# Designing a minibinder against a Verrucomicrobium response regulator

The target is a response regulator from Verrucomicrobium, or possibly one domain of it.

Target sequence: MKPVTPKDSLRIFIVEDHEAILKMLSGYLRARGHTVVSACDIGNARQSFPGGQWDLLICDKHLPDGDGWELLLEPTQVPEPPYRVAMSGAATDRDVETALIDGCHHLPKPFGIEQIDAIVKAATHRRAGLACGIPRSENV

Starting binder, 63 residues: QSINELAEEYLAELYLSNRNLSEEVMEREARRIAREHLSSPEDIEEFVRIFRKLYKEYRKVWQ

The predicted pose of the binder on its target:
């Protein structure tokens, strides 16, 4: 495993209540050199998320206190909002369509390193574009 | 970096790269990694115990 350079390190926020899935995802991302903070439900996410600047936000749909994808729709008041990822269990055509309509990258479970790496690459590219003043894409 | 964090990071990559990872291979890799990063026999055995526990949890996730 090769960690990213310091300039490519992302600040990542993950909302997921399944402990093993969270450990796998956060463990991999930390091993790659990224900073990861997480919340196990919507309430904790709302307390923690505004306290940081995030390059990447990953939210599971089904959380103990509601639909986690609603966090992806909430407006941010920062100039550089995070790249948004909509994570779900058994993916359906409706789940994929909903994520695309909202401008989010869809991550179905089960996932592997290829899907995680694609998300990280896209988030890194978007951050680089925002730093250069390039107009935002759908993923805001 | 704690022994738990080290085990979580290495297992995450190993398991996500090969979800058919057998227990035999997991045990061998756990000891190899532990010996590369840890000096005391007690720390090595603690790492292996954590690695094995996490592996069993991960195997249940997507069965």
């Amino acid at each position: 495993m090769k960690p990213v350079t310091p300039k490519d390190s992302l600040r990542i926020f993950i909302v997921e209540d399944h402990e093993a899935i969270l450990k796998m995802l956060s463990g991999y991302l930390r091993a790659r050199g990224h900073t990861v903070v997480s919340a196990c439900d919507i309430g904790n996410a709302r307390q923690s998320f505004p306290g940081g600047q995030w390059d990447l936000l990953i939210c599971d749909k089904h959380l103990p206190d509601g639909d986690g994808w609603e966090l992806l729709l909430e407006p941010t008041q920062v100039p550089e909002p995070p790249y948004r990822v909509a994570m779900s269990g058994a993916a359906t055509d409706r789940d994929v369509e909903t994520a695309l309509i909202d401008g989010c990258h869809h991550l179905p479970k089960p996932f592997g390193i290829e899907q995680i790496d694609a998300i990280v690459k896209a988030a890194t590219h978007r951050r680089a574009g925002l730093a250069c003043g390039i107009p935002r894409s759908e993923n805001v | 970096q704690s022994i738990n964090e080290l085990a979580e990071e290495y297992l995450a990559e190993l398991y996500l790269s090969n979800r058919n990872l057998s227990e035999e291979v997991m045990e061998r890799e756990a000891r190899r990694i532990a010996r590369e990063h840890l000096s005391s026999p007690e720390d090595i055995e603690e790492f292996v115990r954590i690695f094995r526990k996490l592996y069993k949890e991960y195997r249940k996730v997507w069965q």

The site combines a helical face of the target, from Ala20 to Ala31, with a loop from Lys109 to Gly112 and a few neighboring residues. All structures and binding changes here are computed, not measured. Each variant is made from the working design, the best so far, and compared with it. Mutations are always in the binder.

## The binder's first and third helices

Q: Tyr58, in helix 3, rests on the target's Ala20 and Met24. Is the binder improved by Tyr58Phe?

A: It appears so; predicted binding improves. Phe58 keeps those contacts and adds the target's Lys23. Without its hydroxyl, the ring probably suits this largely nonpolar patch better. The mutation joins the working design.

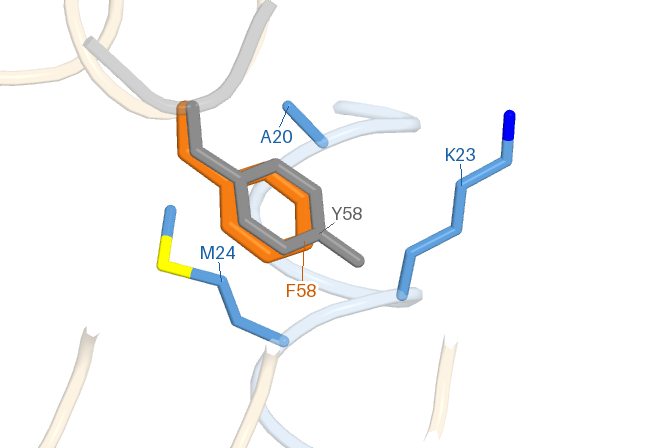
Tyr58Phe beside the target's Ala20, Lys23 and Met24, with the old side chain gray, the new one orange and target residues blue. In every panel, a dashed line is a polar contact in that particular model; the description keeps to bonds found in a majority of the models.

Q: In helix 1, Glu9 meets the target's Gly27, Arg30 and Ala31; Ala12 meets Met24, Gly27 and Tyr28; and Leu16 meets Met24, Tyr28 and Phe111. Claim: Glu9Met + Ala12Gly + Leu16Phe makes a better binder. Agree or disagree?

A: Disagree; predicted binding is far worse. Phe16 reaches toward the target's Leu25, Ile113 and Ile116 but leaves Tyr28. Met9 keeps only Ala31, and Gly12 just grazes Met24. The binder's Arg19 also loses a backbone hydrogen bond to Phe111. The helix may sit differently, though no single mutation can be blamed.

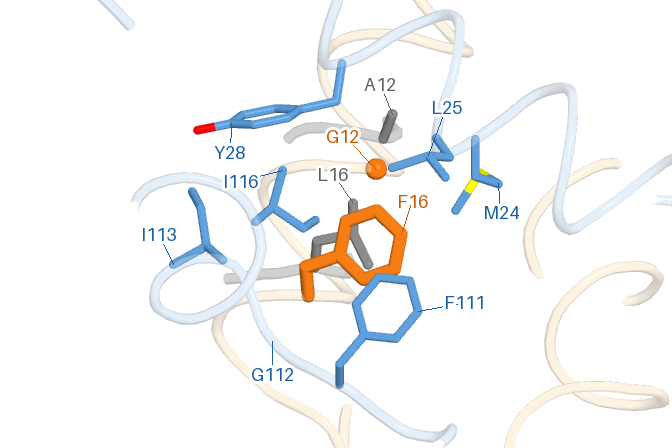
Leu16Phe and Ala12Gly, with target residues including Met24, Tyr28, Phe111 and Ile113.

Q: Does Glu9Arg, at the position touching the target's Gly27, Arg30 and Ala31, undermine the working design?

A: Yes, modelled binding weakens. Arg9 stays against Arg30 and Ala31 but loses Gly27. Placing a positive charge beside the target's arginine is a plausible cost.

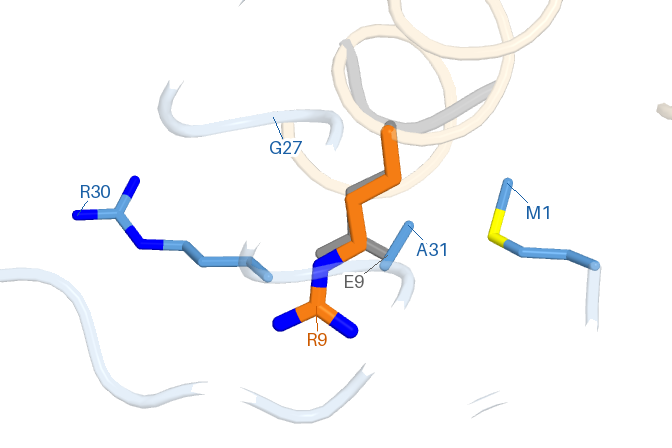
Glu9Arg near the target's Gly27, Arg30 and Ala31.

Q: Val61, in helix 3, lies against the target's Ile21 and Met24. True or false: Val61Trp would favor binding.

A: False; it is predicted to disfavor binding strongly. No reliable bound arrangement emerges. Tryptophan is probably too bulky for this spot.

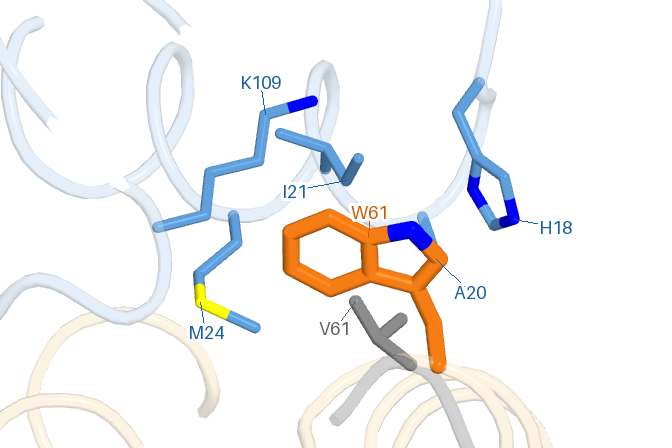
Val61Trp near the target's His18, Ala20, Ile21 and Met24.

Q: Leu16 touches the target's Met24, Tyr28 and Phe111, Glu57 brushes Ala20 and Lys23, and Trp62 spans Met24, Lys109, Pro110 and Phe111. Is the binder improved by Leu16Trp + Glu57Asp + Trp62Val?

A: It appears not; predicted binding falls sharply, and the binder's placement becomes uncertain. Crowding at position 16 or losing the broad ring at 62 could each contribute.

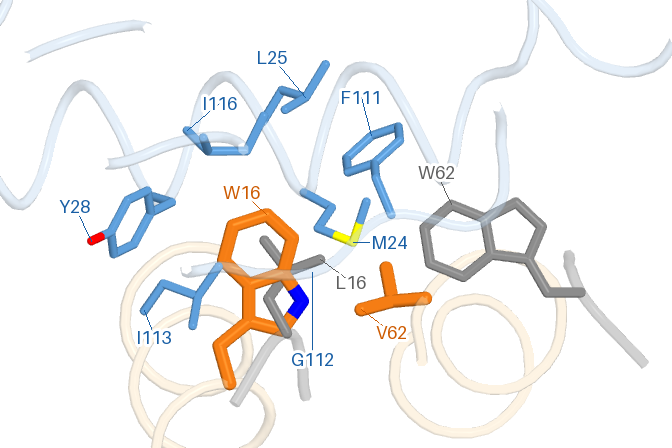
Leu16Trp and Trp62Val, with target residues including Met24, Tyr28 and Phe111.

Q: Ala12 nestles against the target's Met24, Gly27 and Tyr28. Claim: the Ala12Arg variant binds better. Agree or disagree?

A: Disagree; it is expected to bind far worse, and no dependable complex is modelled. The target's Gly27 lets the helices approach closely, probably leaving little room for a long, charged side chain.

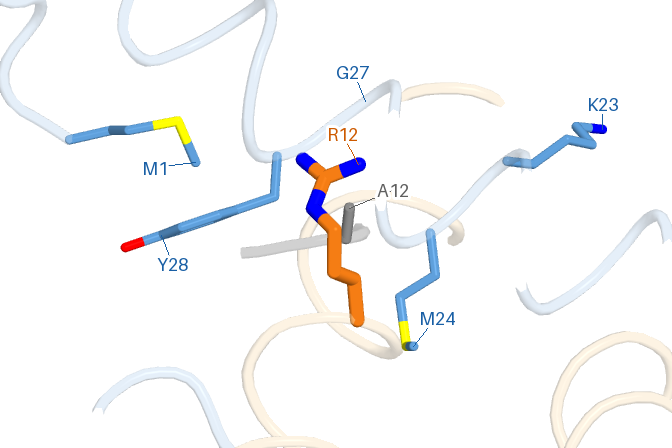
Ala12Arg facing the target's Met24, Gly27 and Tyr28.

## The binder's loop

Q: Arg19, in the loop after helix 1, leans on the target's Pro110 and hydrogen-bonds to the backbone of Phe111. Does Arg19Glu undermine the working design?

A: Yes, severely, in the prediction. Glu19 makes no lasting target contact. The binder's Leu16 loses Phe111 and Val61 loses Met24, although Trp62 gains Ile21. Glutamate cannot donate a hydrogen bond to a backbone carbonyl as arginine can, which may be part of the cost.

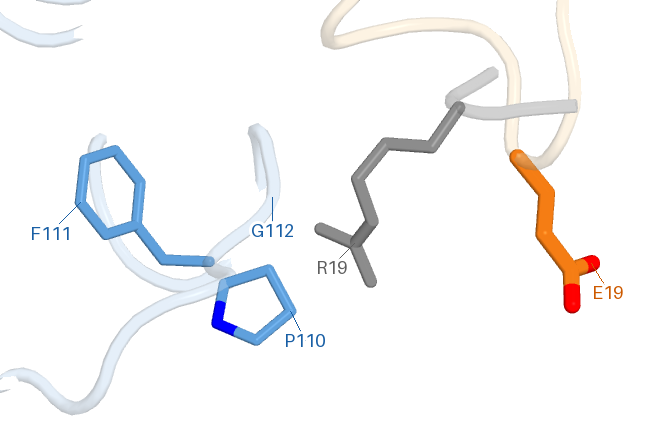
Arg19Glu beside the target's Pro110, Phe111 and Gly112.

Q: True or false: Arg19Phe, replacing the same link to the target's Pro110 and Phe111, would favor binding.

A: False; computed binding worsens. Phe19 lies against Phe111 but gives up Pro110 and the hydrogen bond. The aromatic contact seems to compensate only partly.

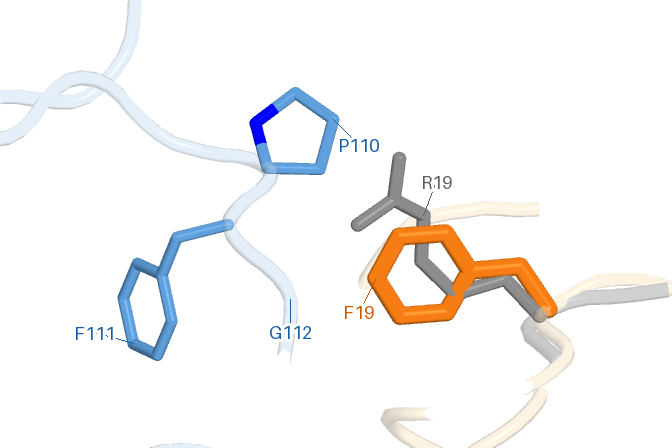
Arg19Phe beside the target's Pro110, Phe111 and Gly112.

## Across the helices and loop

Q: Glu9 sits by the target's Gly27, Arg30 and Ala31, Leu16 by Met24, Tyr28 and Phe111, and Val61 by Ile21 and Met24. Is the binder improved by Glu9Asp + Leu16Phe + Val61Lys?

A: It appears not; predicted binding is much poorer, with no trustworthy pose. A charge against nonpolar residues and a larger ring at 16 are both suspects, but their effects cannot be separated.

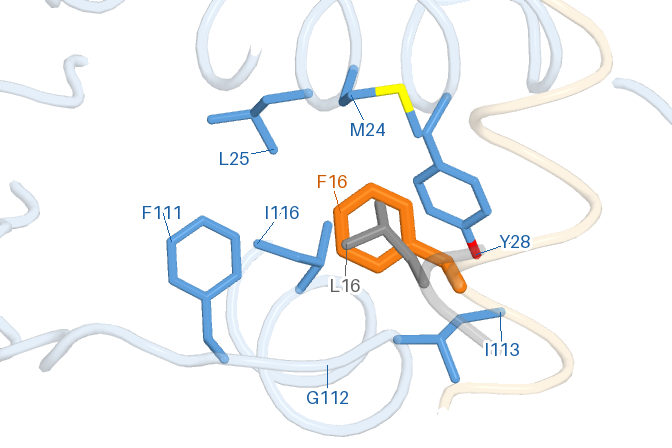
Leu16Phe, with target residues including Met24, Tyr28, Phe111 and Ile116.

Q: Glu8, in helix 1, touches the target's Lys23. Leu16 meets Met24, Tyr28 and Phe111, and Arg19 meets Pro110 and Phe111. Claim: Glu8Ser + Leu16Trp + Arg19Phe binds better. Agree or disagree?

A: Disagree; modelled binding drops steeply, and the binder finds no convincing position. Arg19Phe is unfavorable alone, and the larger loss suggests that the other mutations add a cost.

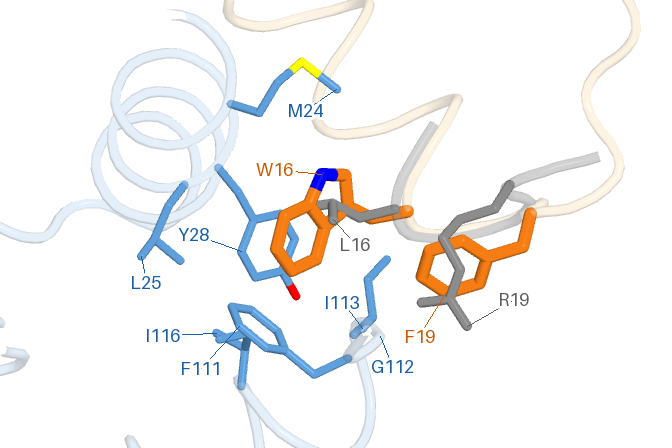
Leu16Trp and Arg19Phe, with target residues including Met24, Tyr28, Phe111 and Gly112.

Q: Ala12 touches the target's Met24, Gly27 and Tyr28, Glu13 touches Tyr28, and Trp62 covers Met24 and Lys109 through Phe111. Does Ala12Val + Glu13Ser + Trp62Lys undermine the working design?

A: Yes, the predicted loss is large, and the bound arrangement is unreliable. Valine may crowd the close approach between helices, while lysine cannot supply tryptophan's flat, nonpolar surface.

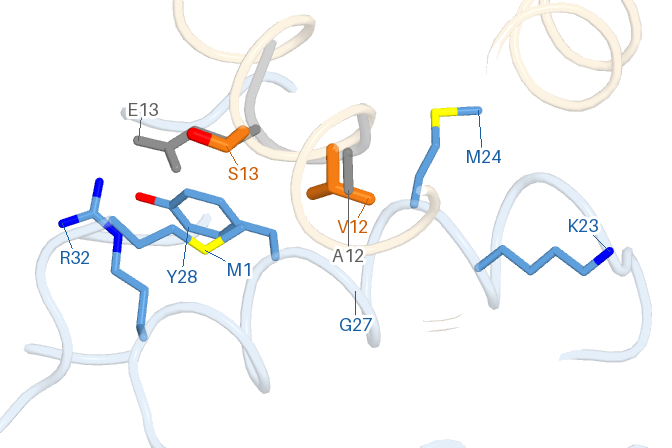
Ala12Val and Glu13Ser, laid onto the earlier design's pose, near the target's Met24, Gly27 and Tyr28.

Q: True or false: Arg19Met, at the position holding the target's Pro110 and Phe111, would favor binding.

A: False; expected binding is far weaker. Met19 only skims those residues. The binder's Leu16 gains contact with Ile116 and a backbone hydrogen bond to Ile113, while Val61 loses Met24. A long side chain without arginine's polar tip seems insufficient, and the new contacts may reflect a shifted binder.

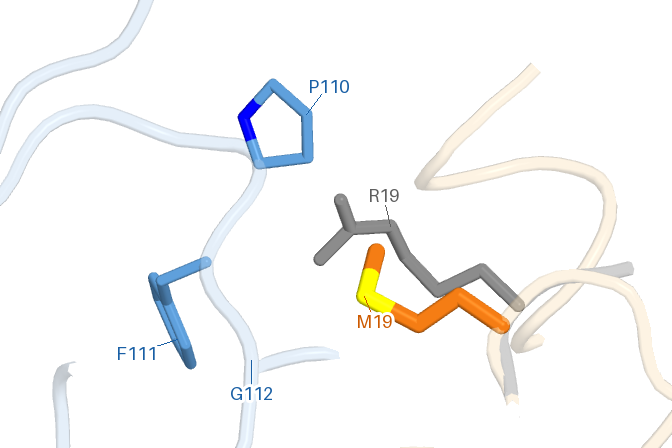
Arg19Met beside the target's Pro110, Phe111 and Gly112.

Q: Glu9 contacts the target's Gly27, Arg30 and Ala31; Arg19 contacts Pro110 and Phe111; and Phe58 contacts Ala20, Lys23 and Met24. Is the binder improved by Glu9Leu + Arg19Tyr + Phe58Leu?

A: It appears not; computed binding deteriorates greatly. Three separate parts of the interface change together, and without a credible pose the contacts cannot explain the result.

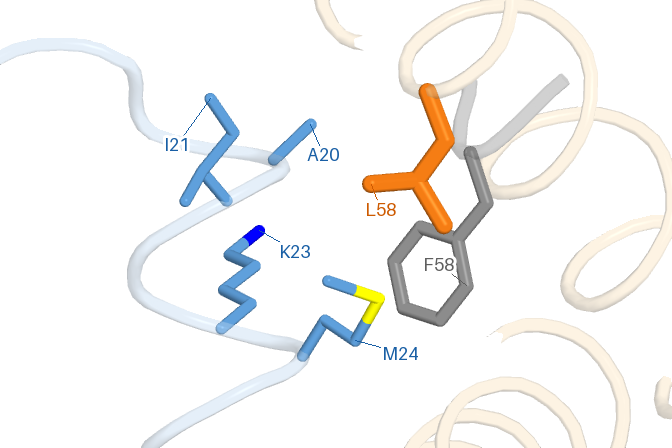
Phe58Leu near the target's Ala20, Ile21, Lys23 and Met24.

Q: Arg19 meets the target's Pro110 and Phe111, while Phe58 and Val61 together cover Ala20, Ile21, Lys23 and Met24. Claim: Arg19Met + Phe58Met + Val61Met binds better. Agree or disagree?

A: Disagree; it is predicted to bind far worse, with no secure placement. Arg19Met alone causes a large loss, so this says little about the other methionines.

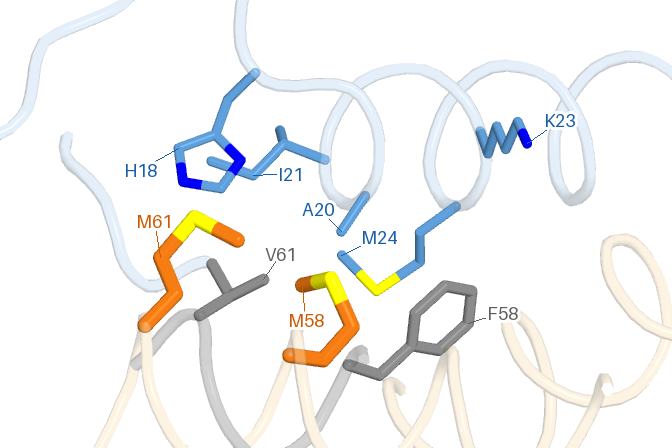
Val61Met and Phe58Met near the target's Ala20, Ile21, Lys23 and Met24.

Q: Does Arg19Lys, which keeps a positive charge where arginine meets the target's Pro110 and Phe111, undermine the working design?

A: Yes, predicted binding declines. Lys19 holds no consistent contact. Charge alone seems insufficient; arginine's reach and flat, hydrogen-bonding tip probably matter too.

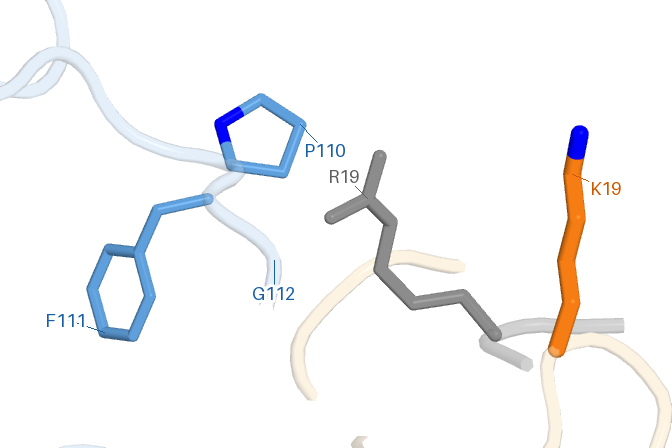
Arg19Lys beside the target's Pro110, Phe111 and Gly112.

## The helices around the target's Met24

Q: Val61 presses on the target's Ile21 and Met24. True or false: Val61Ala would favor binding.

A: True, according to the prediction. Ala61 lightly touches His18, Ala20, Ile21 and Met24, and the binder's Trp62 now reaches Ile21. Less bulk may let helix 3 settle more comfortably. Arg19 loses its hydrogen bond to Phe111, so that bond is not indispensable. Val61Ala is carried forward.

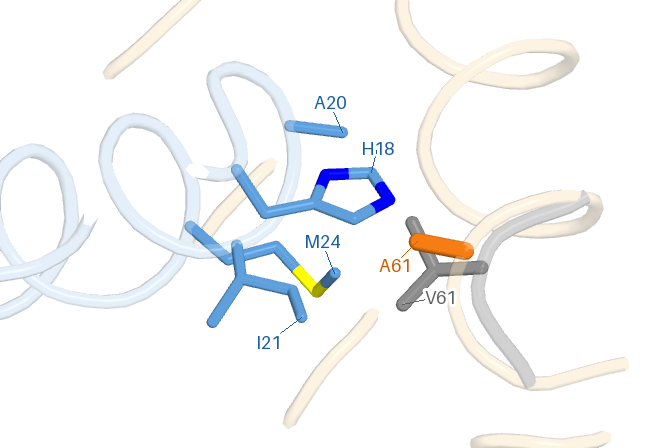
Val61Ala near the target's His18, Ala20, Ile21 and Met24.

Q: In helix 1, Tyr10 touches the target's Met1, Glu13 touches Tyr28, and Tyr15 touches Met24. Is the binder improved by Tyr10Phe + Glu13Val + Tyr15Phe?

A: It appears so; modelled binding strengthens. Phe10 has no persistent contact, Val13 meets both Met1 and Tyr28, and Phe15 stays on Met24. Less polar side chains may suit these neighbors, though the gain belongs to the set. All three are kept.

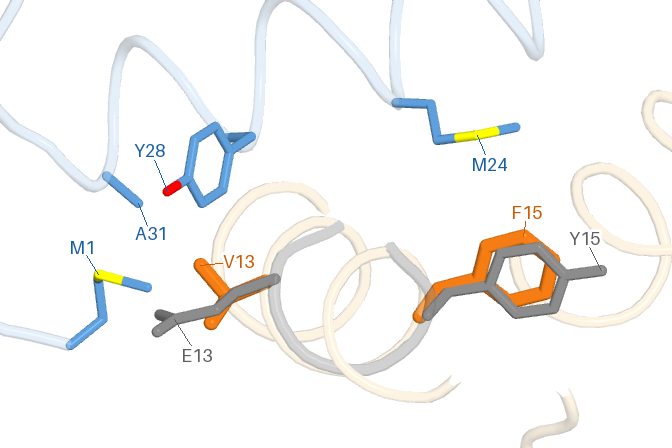
Glu13Val and Tyr15Phe near the target's Met1, Met24 and Tyr28.

## What the target wants

The best design overall carries Tyr10Phe + Glu13Val + Tyr15Phe + Tyr58Phe + Val61Ala. It is predicted to bind far better than the starting binder, with a confidently modelled interface.

Final sequence: QSINELAEEFLAVLFLSNRNLSEEVMEREARRIAREHLSSPEDIEEFVRIFRKLYKEFRKAWQ

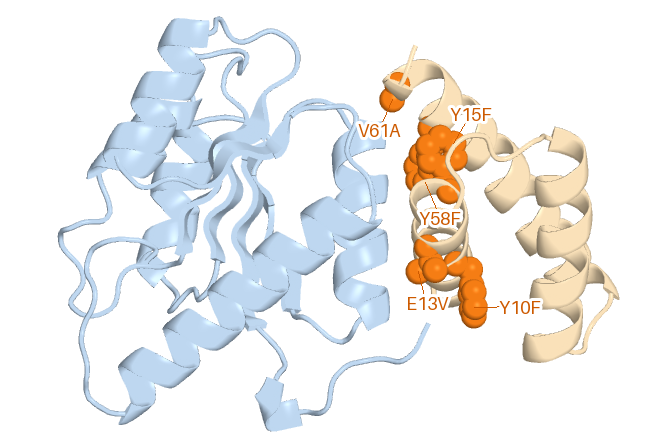
The final complex, with the target pale blue, the binder pale orange and side chains that differ from the start as orange spheres.

The predictions favor a close, nonpolar fit around the target's Met24, supplied by the binder's Ala12, Phe15, Leu16, Phe58 and Trp62. They favor small side chains at 12 and 61, and phenylalanine over tyrosine at 58. Val13 against the target's Tyr28 and Met1 belongs to a favorable set. Leu16 and Trp62, which both reach the target's Phe111, look worth keeping, although they are only ever replaced alongside other mutations.

At the edges, the predictions favor the binder's Glu9 over arginine beside the target's Arg30. They also prefer Arg19 to every replacement tried, even though it has no steady contact in the final complex. They argue against bulk at 12 or 61 and, less directly, against large rings at 16 or a smaller side chain at 62.